Side-chain recognition between a minibinder and a Bacillus capsid protein

The target was a putative minor capsid protein from Bacillus, possibly a single domain of it. The site combined its N-terminal segment with several strands and neighbouring loops, and offered both hydrophobic and charged side chains.

Target sequence: MVKPIPIQLLIHSVQYEEFKGSGSFGDEWEASKALTNVRVEAPTTLQRTETREDKVAQAILFYDCALSNPKNIQFKENDKITFNNKTMYVKTVDPIYGFTLHHYELVLV

Starting binder, 80 residues: GEEEEYEYPYYRQFFRLFFRLLENVVNGEAEYDSDEEILRVLLREYSEDIEEALDRMEERYPRAVRRVRRLLREFRRRNQ

Predicted complex (target, then binder):
């Protein structure tokens, strides 16, 4: 129905760890898995200059529901993303809809 | 129409990604070594989507569309 993000833009793989929650010994994440066919870009000037936050945006990750893998990921705040040996954390999850859910944009801090 | 309403989020997001890619490449600020070749592939393989995105964005974002058209002319001129 609606075309996916062009595959040619989705050149990256990242390591993803789903946030489990906080326990007695600190925060815990699920085992790492690769997200493939994603794109990582620098944040916009607006995203970098937001100062109300404890952390500044480091990247925006694009995940296409048709082309990225694995499927059926439920992204949430505090999920961990490692790209080029840099560990970042999901601050916001922005689901983008066409007729149905089309892709996610994740702000990483 | 209804088909246009369903497709608008795609063309808006495509326009955002394409514009950023094009602007970065033309300004010598490409984020990844492959981005210039990716732009060339999009111009070749996604020409209909590019034109449709420009057409759909023109009414709401005429200044952005004009900037994209200028950047396209500059990129094509440099690659003659």

The binder met this site with its first two helices and the loop between them. All structures and outcomes here were computed from models, not measured. Each mutant was compared with the parent sequence, meaning the best design up to that point.

1. E to Q at position 31, together with V to S at position 41, improved the modelled interface. Like the glutamate, binder Q31 lay against target E41 and hydrogen-bonded to the backbone of target A42, but it placed no negative charge beside that acid. On the second helix, S41 replaced a nonpolar contact with a hydrogen bond to target Q8, which binder L42 and E45 now also engaged. Either substitution could have been responsible, and both were carried forward.

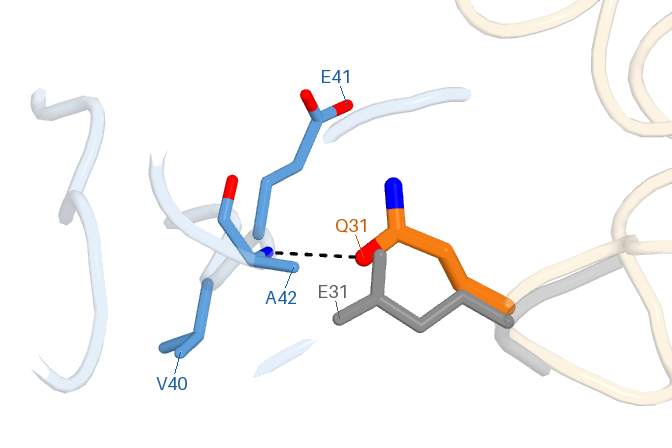
E to Q at position 31 near target V40, E41 and A42, with the old side chain gray, the new one orange and target residues blue. Throughout, dashed lines are the polar contacts of just the one model drawn; the text counts only contacts that most of the models share.

2. S to Y at position 41 was predicted to diminish binding greatly. The tyrosine still hydrogen-bonded to target Q8, but binder L42 and E45 lost their hold on that residue. The large ring probably obstructed an arrangement that serine allowed.

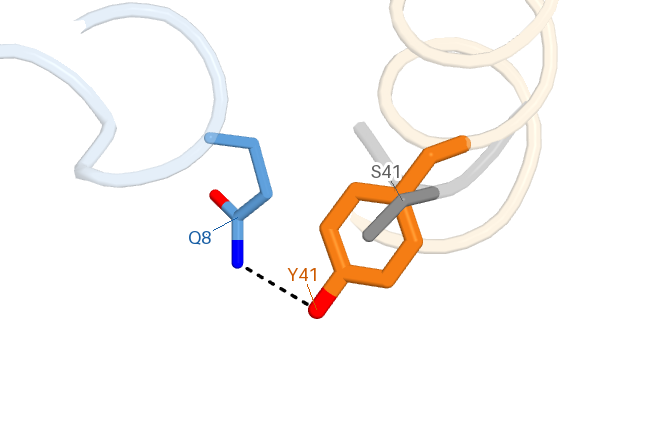
S to Y at position 41, with target Q8.

3. With I to L at position 38, the modelled interface deteriorated sharply. The isoleucine, on the second helix, had fitted against target Q8, L9 and I11. Leucine no longer reached I11, and binder S41 lost its hydrogen bond to Q8. Since these side chains are isomers, the position of the branch apparently mattered.

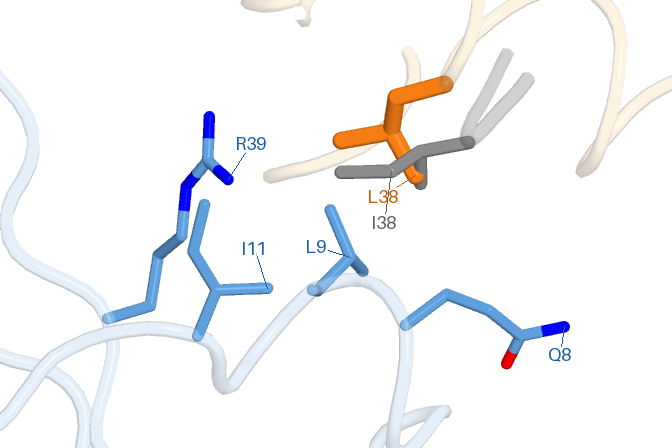
I to L at position 38, with target Q8, L9, I11 and R39.

4. The mutant with L to N at position 17 was far inferior by the score. From the first helix, leucine had rested on target I5 and F62, whereas asparagine only grazed target L9 and F62. A polar amide was presumably a poor partner for this hydrophobic patch.

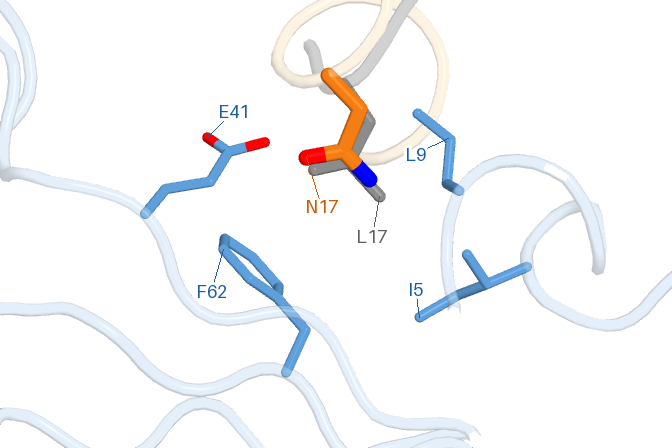
L to N at position 17, with target I5, L9, E41 and F62.

5. Combining R to I at position 16 with D to M at position 35 was predicted to diminish binding. Binder R16 had formed a salt bridge with target E105, and binder D35 another with target R39. In a shifted pose, the isoleucine met target L46 and Q47, while the methionine merely brushed target I11. These nonpolar contacts seemed not to repay the lost charge pairs, although the cost could not be divided between the substitutions.

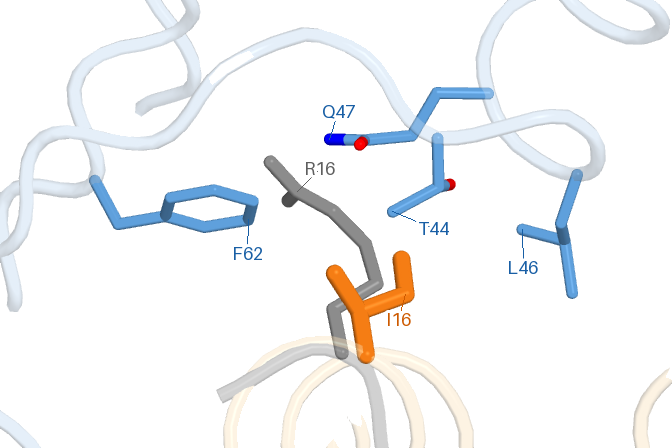
R to I at position 16, with the old binder laid onto the new pose beside target T44, L46, Q47 and F62.

6. R to P at position 20 was predicted to boost binding. The arginine's salt bridge to target E41 and hydrogen bond to the backbone of target A42 gave way to a proline contact with target T44. The pose shifted, bringing binder Y8 and P9 against target I96. Proline tends to bend or interrupt a helix, so the benefit may have come from reseating the first helix. This mutant became the parent sequence.

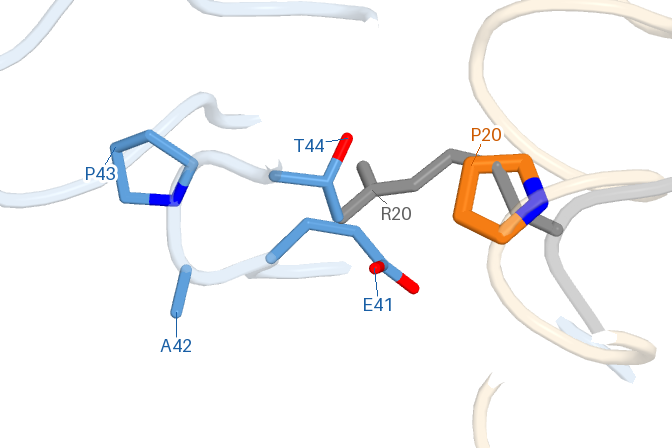
R to P at position 20, with target E41, A42, P43 and T44.

7. The modelled interface deteriorated on changing R to Y at position 12 and E to L at position 45. Binder R12 had formed salt bridges with target E50, D94 and E105. Tyrosine stayed against target I96 and hydrogen-bonded to E105, but offered the acids no positive charge. Binder L45, in turn, could not reproduce the glutamate's hydrogen bond to target Q8. Either loss could account for the result.

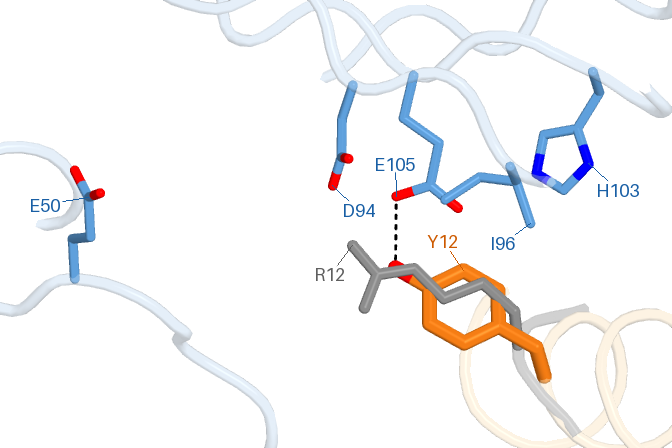
R to Y at position 12, with target E50, D94, I96, H103 and E105.

8. Q to A at position 13, paired with Y to K at position 46, left predicted binding about the same. Alanine preserved the contact with target I5, suggesting that the glutamine's amide was dispensable. Lysine gave up most of the tyrosine's contact with target P6, but binder Y10 settled against target K3, P4 and P6, perhaps compensating. The parent sequence was retained.

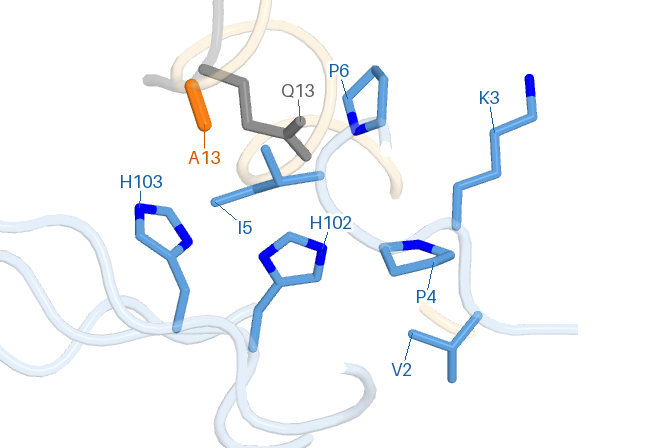
Q to A at position 13, with the target's V2 to P6 segment, H102 and H103.

9. Y to R at position 32, with I to S at position 38, gave a mutant far inferior by the score. The loop tyrosine had lain against target H12 and R39 and hydrogen-bonded to the backbone of target V40. Arginine still engaged H12 but put like charge beside R39, and neighbouring binder Q31 lost its hydrogen bonds. Serine exchanged the isoleucine's hydrophobic fit for a hydrogen bond to the backbone of target Q8. Repulsion and lost packing were both plausible causes.

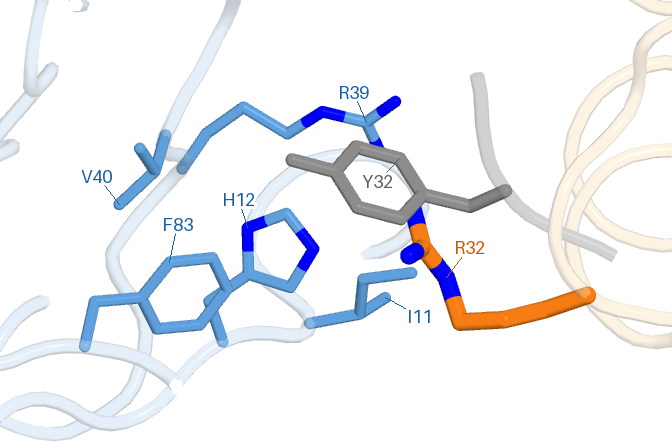
Y to R at position 32, with target I11, H12, R39, V40 and F83.

10. The modelled interface was essentially unchanged by E to Q at position 5 and E to G at position 23. Neither glutamate had a stable partner on the target. The glutamine only skimmed target Y97 and G98, and the glycine stayed out of contact, consistent with peripheral positions. Neither substitution was kept.

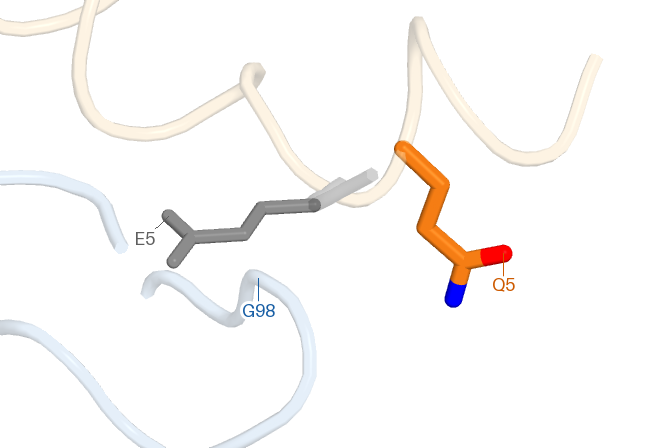
E to Q at position 5, with the old binder laid onto the new pose beside target G98.

11. A mutant carrying F to L at position 19 and E to K at position 23 was level with the parent sequence by the score. Both new side chains reached target L46, where the originals had made no lasting contact. Binder R16 meanwhile lost its salt bridge to target E50. The added packing brought no net gain and was not carried forward.

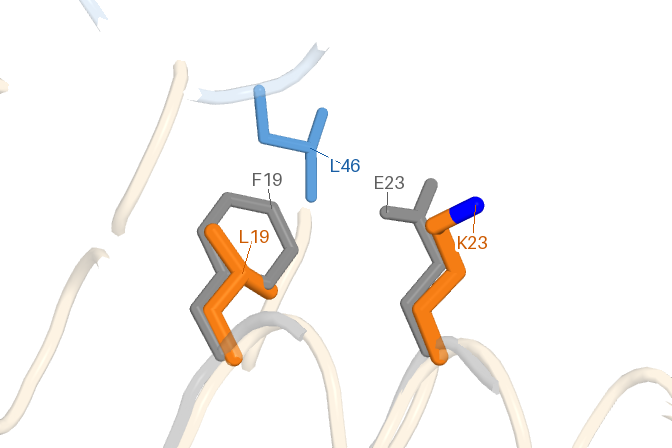
F to L at position 19 and E to K at position 23, with target L46.

12. Y to E at position 6 had little effect on predicted binding. The tyrosine had only lightly touched target V2, G98 and F99, and the glutamate instead hydrogen-bonded to the backbone of target M1. This edge of the interface appeared to accept either chemistry, and the parent sequence stood.

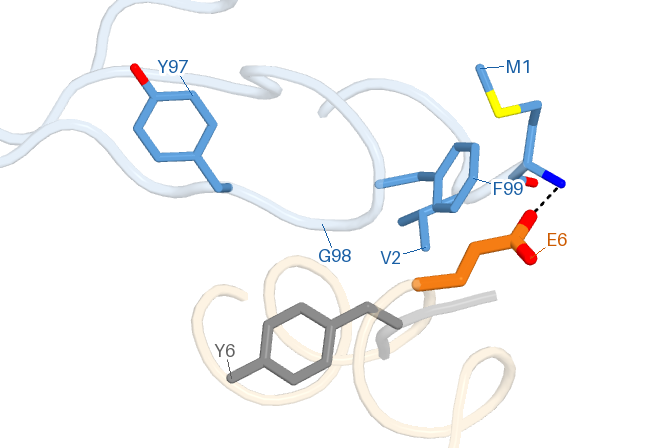
Y to E at position 6, with target M1, V2, Y97, G98 and F99.

13. For L to S at position 42, the prediction was diminished binding. The leucine, on the second helix, had covered target P6, Q8 and L9, whereas serine scarcely reached Q8. Binder F18 gained a contact with target L9, but this apparently did not replace the leucine's nonpolar bulk.

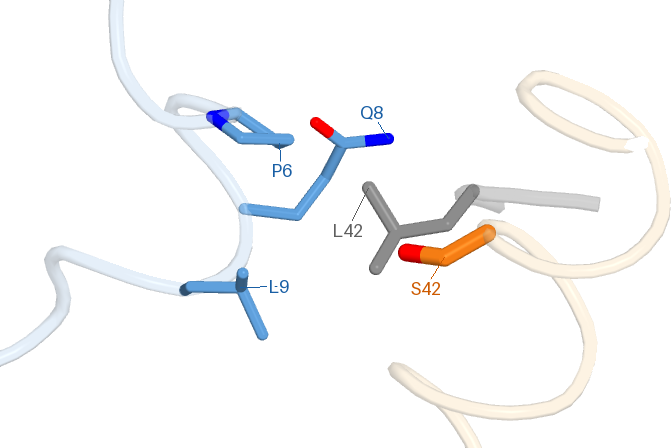
L to S at position 42, with target P6, Q8 and L9.

14. Q to A at position 13, now with Y to L at position 46, neither improved nor worsened the modelled interface appreciably. Alanine again met target I5, and leucine maintained the tyrosine's contact with target P6. Together with the lysine mutant, this suggested that position 46 did not require an aromatic ring, at least alongside A13. The parent sequence remained.

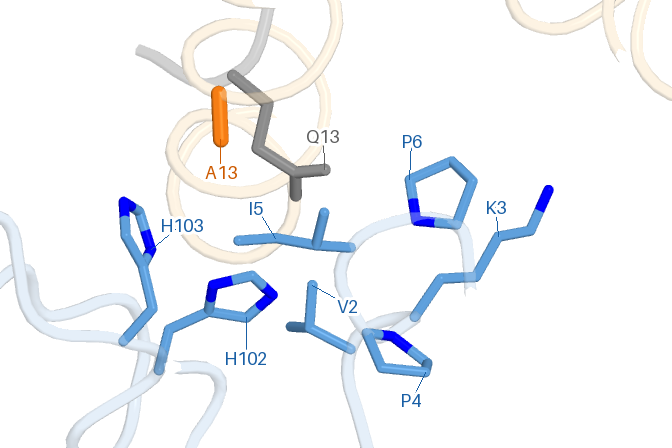
Q to A at position 13, with target V2 through P6, H102 and H103.

15. Predicted binding held steady with E to L at position 5 and R to K at position 16. The leucine made glancing contact with target G98 and F99, where the glutamate had made none. Lysine kept the arginine's contact with target F62 but not its salt bridges to target E50 and E105. Those bridges therefore seemed expendable in this pose, though the mutant was not adopted.

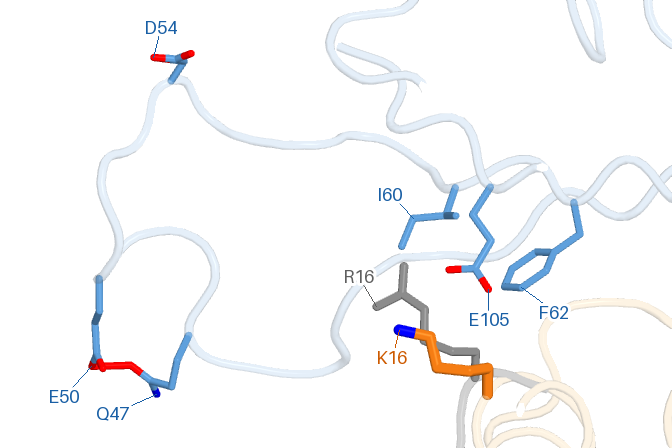
R to K at position 16, with target Q47, E50, D54, I60, F62 and E105.

16. Q to V at position 13, combined with L to F at position 54, was superior by the score. Valine lay against target I5, as glutamine had, and may have suited that hydrophobic partner better. Binder F14 regained target P6, and binder Y10 met target K3 and P4, as it also had in mutants that brought no gain. Neither residue at position 54 had a stable target contact, so any effect there was probably indirect. The contacts did not settle which substitution helped, and both were kept.

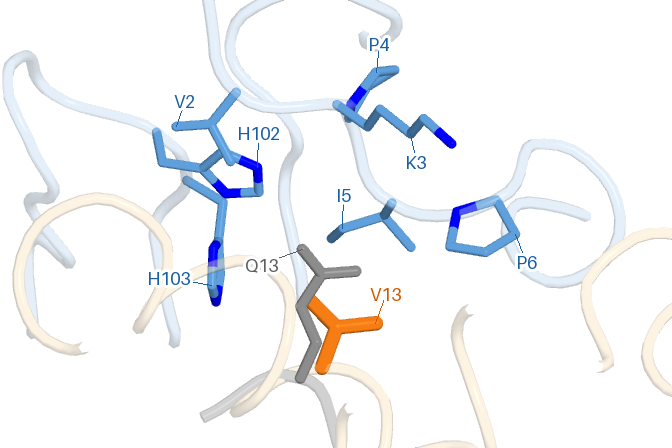
Q to V at position 13, with the target's V2 to P6 stretch, H102 and H103.

This last mutant was the best design overall, differing from the start by V13, P20, Q31, S41 and F54. It was far superior to the start by the score, and its interface was modelled with confidence.

Final binder: GEEEEYEYPYYRVFFRLFFPLLENVVNGEAQYDSDEEILRSLLREYSEDIEEAFDRMEERYPRAVRRVRRLLREFRRRNQ

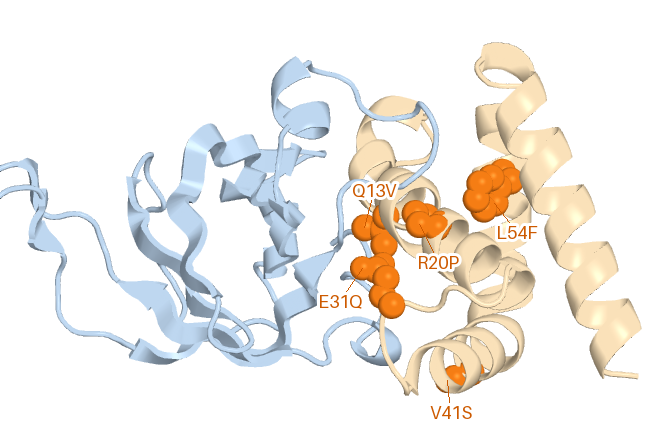
The final complex, with the target pale blue, the binder pale orange and the side chains that differ from the start as orange spheres.

Against this target, the predictions favored a closely fitted hydrophobic centre: leucine at binder position 17 facing target L9 and F62, isoleucine at 38 against target Q8, L9 and I11, and leucine at 42 over target P6, Q8 and L9. They also favored proline at 20, with its altered pose, and small serine at 41 bonding to target Q8.

Evidence from paired substitutions was less direct. It supported binder R12 facing the target's acidic patch, V13 against target I5, neutral Q31 beside target E41, Y32 and D35 at target R39, and E45 bonding to target Q8. Binder positions 5, 6, 19, 23 and 46 tolerated the changes tried, and position 16 accepted lysine. The features to avoid, by these predictions, were small polar residues in the hydrophobic centre, altered branching at 38, a large ring at 41 and, probably, positive charge beside target R39.